# Mutational analysis of an antibody Fv against a PTS EIIB domain

The starting design was an antibody Fv modelled against a PTS EIIB type-3 domain-containing protein from Erysipelotrichales, where it sat across neighbouring helix ends and their adjoining loops. All structures and binding effects described here are predictions, and experiments might show otherwise.

Target sequence: MKILLVCAGGLSSSIVMKKVRKYGEEIGEDIVIEAVGVADCEEEAQKGYDCVLTAPQVRNRFKELQKMVSIPIEAMAPQDYAIGNAKNIVALAKKISAGKA

Starting design: VH: QVHLVQSGSELKKPGASVKVSCKASGYLSTIYHIKWVRQAPGQGLEWMGWINVRNDNTAYAQGFTGRFVFSLDTSVDTAFLEISSLKTEDTGIYYCATRAPISPSGRGGDGDVPAVWGRGTLVTVSS VL: QSVLTQPPSASGTPGQSVNISCSGSSSNIGKFVVYWYQQLPGTAPKLLIYRDNKRPSGVPDRFSGSKSDTSASLAISGLRSEDEADYYCATFGGKNGALLFGGGTKLTVL

Numbering is sequential along each chain. Binder residues are labelled VH or VL, and unlabelled residues belong to the target.

VH His33, Lys35, Trp50, Asn52 and Asn57 gathered around the target's helical Glu42 and Gln46. VH Tyr32 and Arg54 lay against Lys67, while VH Arg99 and Asp112 hydrogen-bonded to Ser70. VL Phe32 and Phe92 rested on Lys47, VL Arg51 formed a salt bridge with Asp50, and the backbone of VL Gly97 bonded to Glu43.

## Trial 1

VL Asn96Ser/Gly97Ser changed adjacent CDR-L3 residues, of which the asparagine grazed Glu43 and the glycine hydrogen-bonded to it. Predicted affinity stayed about level, and the starting design remained the running best. The Fv adopted a different pose, with the VL Ser96 backbone bonded to Glu42 and VL Ser97 to Ser70, so the trial said little about either serine in the original arrangement.

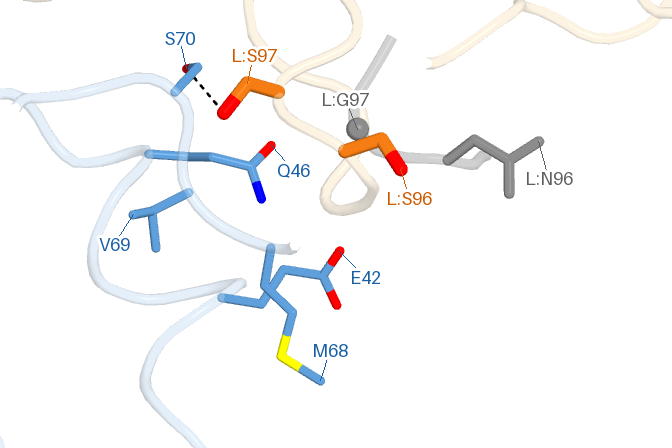
VL Asn96Ser/Gly97Ser near Glu42, Gln46 and Ser70, with the old binder laid onto the new pose (old side chains gray, new ones orange, target residues blue). Dashes in these pictures mark polar contacts in a single prediction; the text goes by what most predictions agree on, which may be fewer bonds.

## Trial 2

VH Arg54Lys/Arg99Pro was combined with VL Gly97Ser. The arginines had contacted Lys67 and Ser70 respectively, and the glycine Glu43. The computed effect on binding was strongly favorable, and the variant became the running best.

VL Ser97 hydrogen-bonded to the Glu43 backbone and nestled against Glu43 and Gln46, while VH Lys54 stayed on Lys67. VH Pro99 made no lasting contact, and VH Asp112 shifted from Gln46 and Ser70 to Gly48. Serine may have filled space that glycine left empty, and proline may have stiffened CDR-H3, but their contributions were not separated.

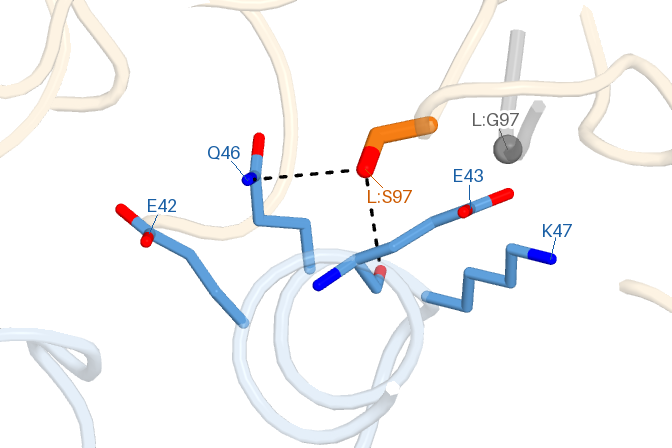
VL Gly97Ser with target Glu42, Glu43, Gln46 and Lys47.

## Trial 3

VH Asn55Arg replaced a CDR-H2 residue that brushed Glu42, Lys67 and Met68, and VL Ser97Thr added a methyl group beside Glu43 and Gln46. So edited, the binder was expected to bind less strongly, and neither mutation was kept. VH Arg55 formed salt bridges with Glu42 and Glu64 and lay against Lys67 and Met68, but VL Thr97 was left with only a backbone bond to Glu43. Branched threonine may have fitted poorly, or burying the arginine may have cost more than its salt bridges returned.

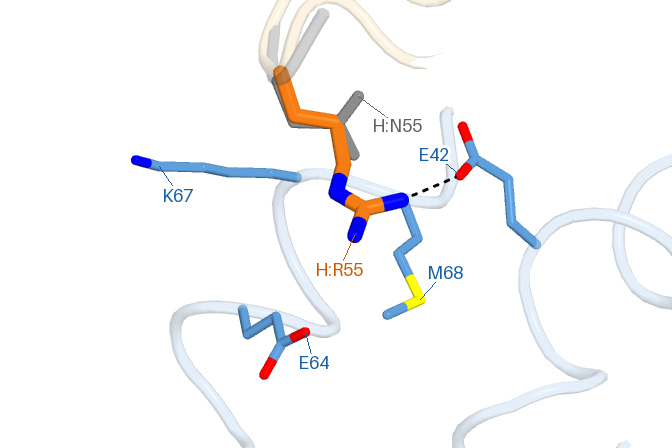
VH Asn55Arg with target Glu42, Glu64, Lys67 and Met68.

## Trial 4

VH Lys54Asp/Gly111Tyr/Asp112His altered the lysine on Lys67, a CDR-H3 glycine near Ser70 and the aspartate bonded to the Gly48 backbone. Predicted affinity fell sharply relative to the running best. In a changed pose, VH Asp54 and His112 had no stable partners, and VH Tyr111 lay on the target's Ser97. Added bulk in CDR-H3, or the loss of its aspartate, may have displaced the Fv.

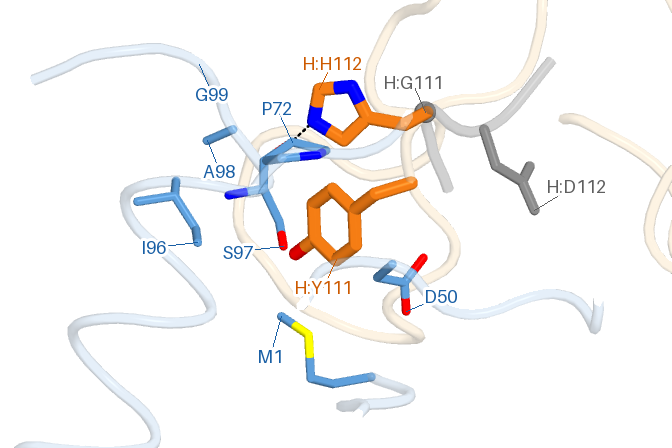
VH Gly111Tyr/Asp112His near target Asp50, Pro72 and Ser97, with the old binder laid onto the new pose.

## Trial 5

VH Tyr32Arg/His33Ala/Lys54Leu replaced the CDR-H1 tyrosine covering Lys67, Val69 and Ser70, the histidine bonded to Glu42 and Gln46, and the lysine on Lys67. The modelled effect on binding was strongly unfavorable. The variant could not be placed reliably, plausibly because it had given up aromatic packing on one side of the site and hydrogen bonding on the other.

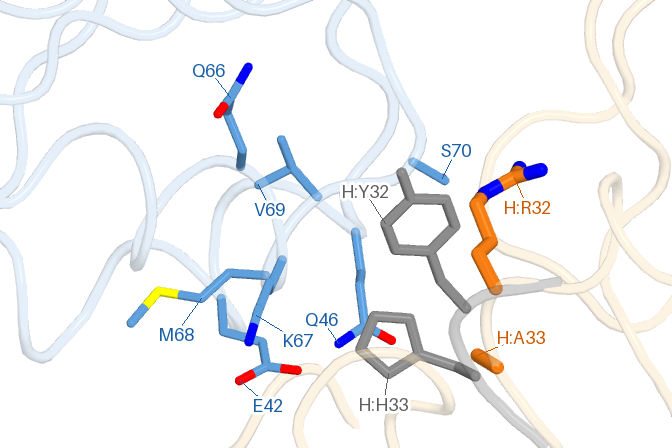
VH Tyr32Arg/His33Ala laid onto the earlier pose, near Glu42, Gln46, Lys67 and Ser70.

## Trial 6

In VH Asn52Asp/Gly106Phe, the CDR-H2 asparagine had bonded to Glu42 and the Lys67 backbone, whereas the CDR-H3 glycine had only skimmed Lys100. With these mutations the Fv was predicted to bind far less strongly, and no dependable pose emerged. Aspartate lacks the amide's hydrogen-bond donor and would put negative charge beside Glu42. This seemed a likely cause, although the phenylalanine could also have contributed.

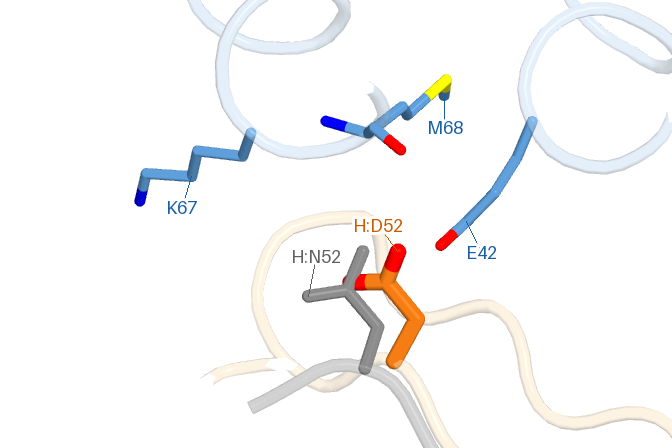
VH Asn52Asp laid onto the earlier pose, near Glu42, Lys67 and Met68.

## Trial 7

VH Asn55Ile/Gly109Tyr changed two lightly engaged positions, one in CDR-H2 near Glu42, Lys67 and Met68, the other in CDR-H3 near Tyr49, Asp50 and Ile71. Computed affinity dropped far below that of the running best. The binding geometry was uncertain, so contacts offered no explanation, though CDR-H3 may have needed glycine's small size or flexibility.

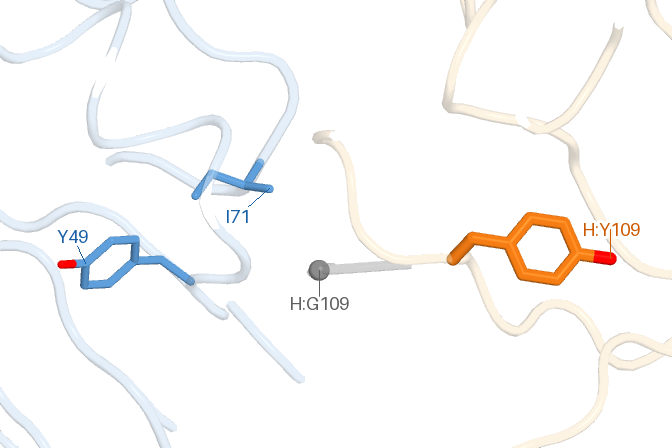
VH Gly109Tyr laid onto the earlier pose, near Tyr49 and Ile71.

## Trial 8

VH Asn55Tyr put a ring at the same peripheral CDR-H2 position, and VL Arg51Trp replaced the CDR-L2 partner of Asp50. The predicted effect was highly unfavorable, and the complex had no well-defined arrangement. Tryptophan could not have preserved the salt bridge, and the tyrosine may have crowded the helix end around Lys67.

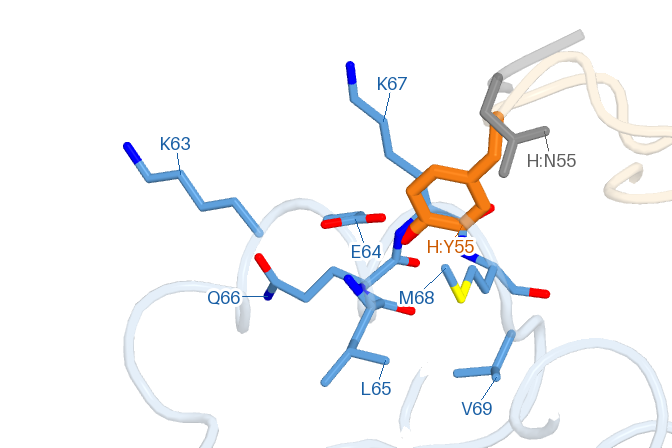
VH Asn55Tyr laid onto the earlier pose, beside target residues Lys63 to Val69.

## Trial 9

VH Tyr32His/Lys54Tyr was joined by VL Phe32Tyr in CDR-L1. Both original VH residues had touched Lys67, the tyrosine also covering Val69 and Ser70, while the phenylalanine had rested on Lys47. The edited binder was expected to bind much less strongly.

VH His32 lost Lys67 but bonded to the Val69 backbone, both new tyrosines retained their predecessors' partners, and the VH Gly111 backbone gained a bond to Ser70. Reduced packing on Lys67 may have mattered, but the contacts did not account for so large a loss.

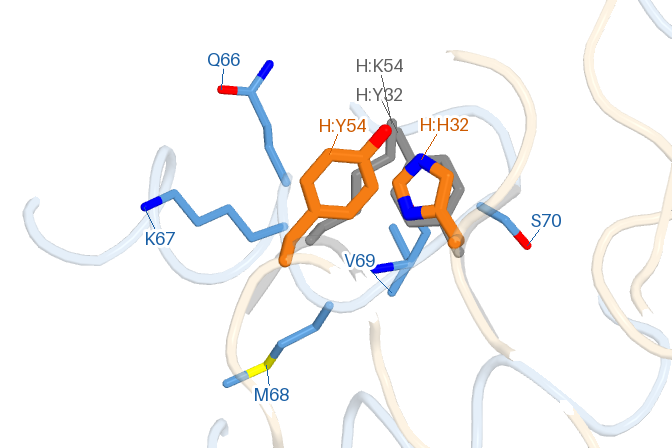
VH Tyr32His/Lys54Tyr with target residues Gln66 to Ser70.

## Trial 10

VH Asp110Ala removed a CDR-H3 charge with no persistent target contact, and VL Asn96Ser shortened a residue whose backbone bonded to Glu43. Predicted affinity rose, and both mutations joined the running best.

The backbones of VL Gly94, Lys95 and Ser96 now hydrogen-bonded to the target's Lys47, and VL Ser97 gained a bond to Glu43. VH Asn52 lost its packing against Glu42 but kept its hydrogen bond. The smaller residue may have let CDR-L3 settle around Lys47, although removing a charge near a partly acidic surface could also have helped.

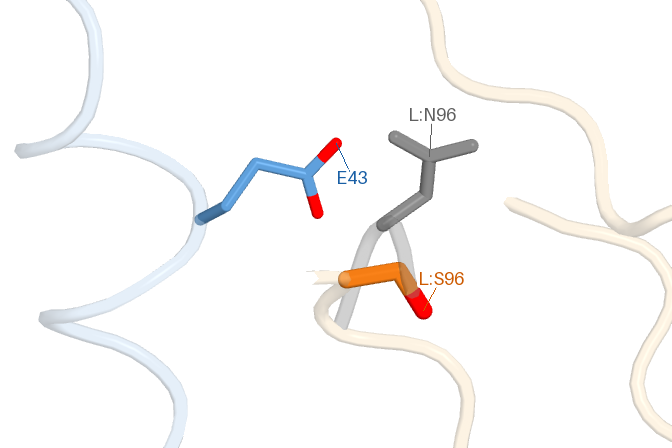
VL Asn96Ser with target Glu43.

## Trial 11

VH Lys35Leu/Asn52Phe and VL Ser97Asn replaced hydrogen-bonding partners of Gln46, Glu42 and Glu43 respectively. The computed effect on binding was severely unfavorable, and no trustworthy pose was found. Leucine and phenylalanine side chains cannot make these bonds, which probably left polar target groups unsatisfied. The asparagine may also have been too large for the serine's place.

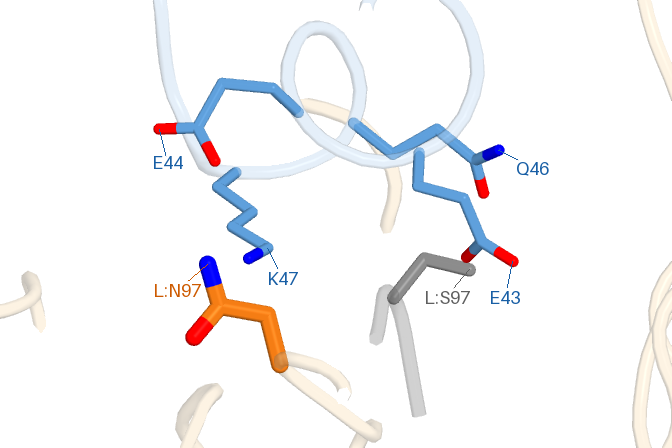
VL Ser97Asn laid onto the earlier pose, near Glu43, Glu44, Gln46 and Lys47.

## Trial 12

VH Ala59Met/Asp112Glu was tested with VL Phe32Asp. In the running best, the CDR-H2 alanine grazed Glu43, the aspartate again lay on Gln46 and bonded to Ser70, and the phenylalanine covered Lys47. This variant was predicted to bind far more weakly.

VH Met59 remained marginal, VH Glu112 scarcely met Gln46 and Ser70, VL Asp32 held no steady contact, and VL Ser97 lost its packing on Gln46. Lys47 appeared better served by a ring than by an opposite charge, and the longer VH acid seemed to fit poorly, but neither effect was isolated.

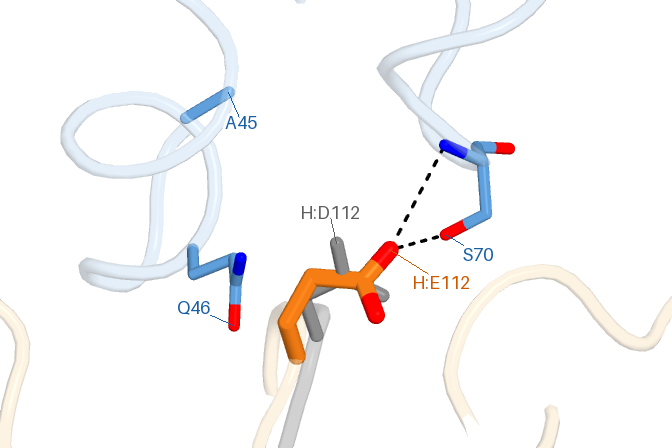
VH Asp112Glu with target Ala45, Gln46 and Ser70.

## Trial 13

VH Tyr32Asp and VL Ser96Glu substituted acids for the ring on Lys67, Val69 and Ser70 and for the serine whose backbone bonded to Lys47. Modelled affinity fell steeply, and the Fv's placement was unresolved. The nearby target lysines apparently could not compensate for lost aromatic packing or a disturbed CDR-L3.

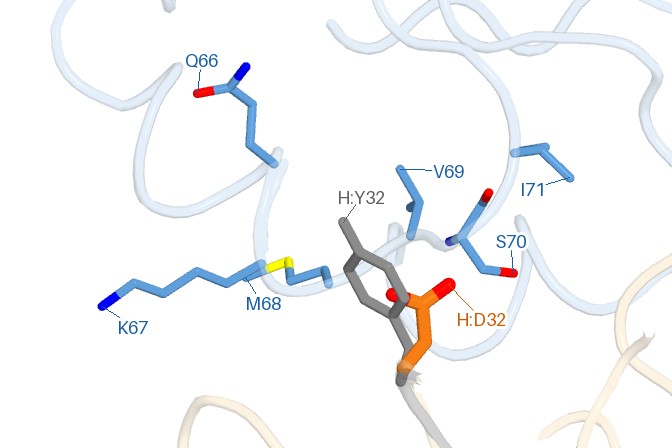
VH Tyr32Asp laid onto the earlier pose, beside target residues Gln66 to Ile71.

## Trial 14

VH Leu28Ile/Lys54Arg with VL Ser97Gly changed a CDR-H1 leucine outside the interface and restored two starting residues. The lysine had touched Lys67, and the serine Glu43 and Gln46. The predicted effect was strongly unfavorable.

VH Arg54 only brushed Lys67, VL Gly97 kept just its backbone bond to Glu43, and VL Lys95 and Ser96 lost their bonds to Lys47. This suggested that VL Ser97 supported the surrounding loop, and that the retained VH Pro99 was not enough to sustain the earlier gain.

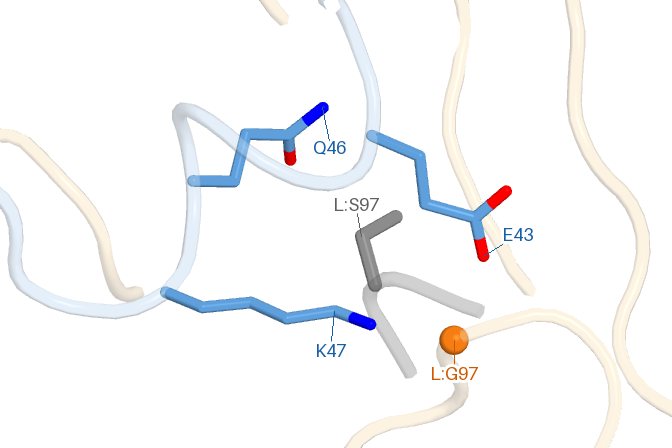
VL Ser97Gly with target Glu43, Gln46 and Lys47.

## Trial 15

VH Lys54Arg, at the Lys67 contact, was combined with VL Phe32Tyr/Phe92Asn, which altered the CDR-L1 and CDR-L3 rings on Lys47. The resulting Fv was expected to bind much less strongly. Its pose changed, with VH Arg54 bonded to the Ile96 backbone, VL Tyr32 against Glu43, Gln46 and Lys47, and VL Asn92 on Gln46. The phenylalanines may have helped hold the original orientation.

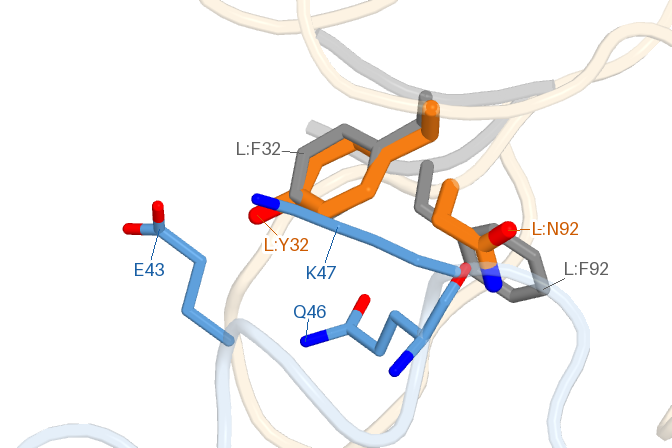
VL Phe32Tyr/Phe92Asn near Glu43, Gln46 and Lys47, with the old binder laid onto the new pose.

## Trial 16

VH Lys54Arg was paired with VL Phe92Gly, again changing partners of Lys67 and Lys47. Predicted affinity fell far below that of the running best. The Fv moved, leaving VH Arg54 in glancing contact with Gly99 and Ala101, and VL Gly92 with Gln46. Loss of the ring was a plausible cause, but the arginine accompanied both substitutions of VL Phe92 and could have shared responsibility.

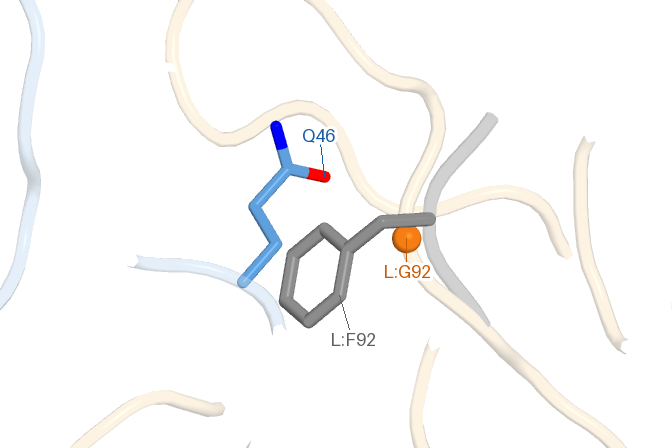
VL Phe92Gly near Gln46, with the old binder laid onto the new pose.

## The final design and the target's preferences

The best design overall came from trial 10 and carried VH Arg54Lys/Arg99Pro/Asp110Ala and VL Asn96Ser/Gly97Ser. It was predicted to bind far better than the starting design, through a confidently modelled interface.

Final design: VH: QVHLVQSGSELKKPGASVKVSCKASGYLSTIYHIKWVRQAPGQGLEWMGWINVKNDNTAYAQGFTGRFVFSLDTSVDTAFLEISSLKTEDTGIYYCATPAPISPSGRGGAGDVPAVWGRGTLVTVSS VL: QSVLTQPPSASGTPGQSVNISCSGSSSNIGKFVVYWYQQLPGTAPKLLIYRDNKRPSGVPDRFSGSKSDTSASLAISGLRSEDEADYYCATFGGKSSALLFGGGTKLTVL

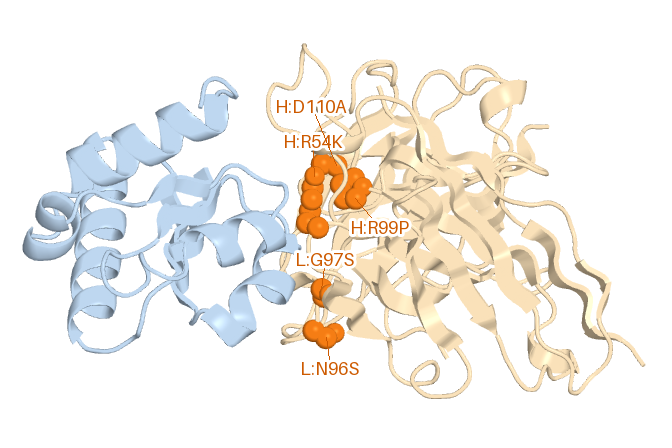
The final complex, with the target pale blue, the binder pale orange and side chains that differ from the start as orange spheres.

The predictions favored hydrogen-bond donors facing Glu42 and Gln46, supplied by VH His33, Lys35, Asn52 and Asn57 beside the ring of VH Trp50. They favored aromatic packing on the target's lysines, with VL Phe32 and Phe92 on Lys47, and VH Tyr32, accompanied by VH Lys54, on Lys67. Small polar residues at VL 96 and 97 suited the approach of CDR-L3 to Lys47 and Glu43. Positively charged VL Arg51 opposite Asp50 and the short VH Asp112 at Ser70 completed the interface.

The predictions disfavored variants that traded these rings for charged or small residues, put hydrophobic groups in place of the polar contacts, or added bulk at VH 55, VL 97 or the tested CDR-H3 glycines. New salt bridges or hydrogen bonds did not by themselves ensure better predicted binding. Because every trial combined mutations, these preferences were better supported as a pattern than at any single position.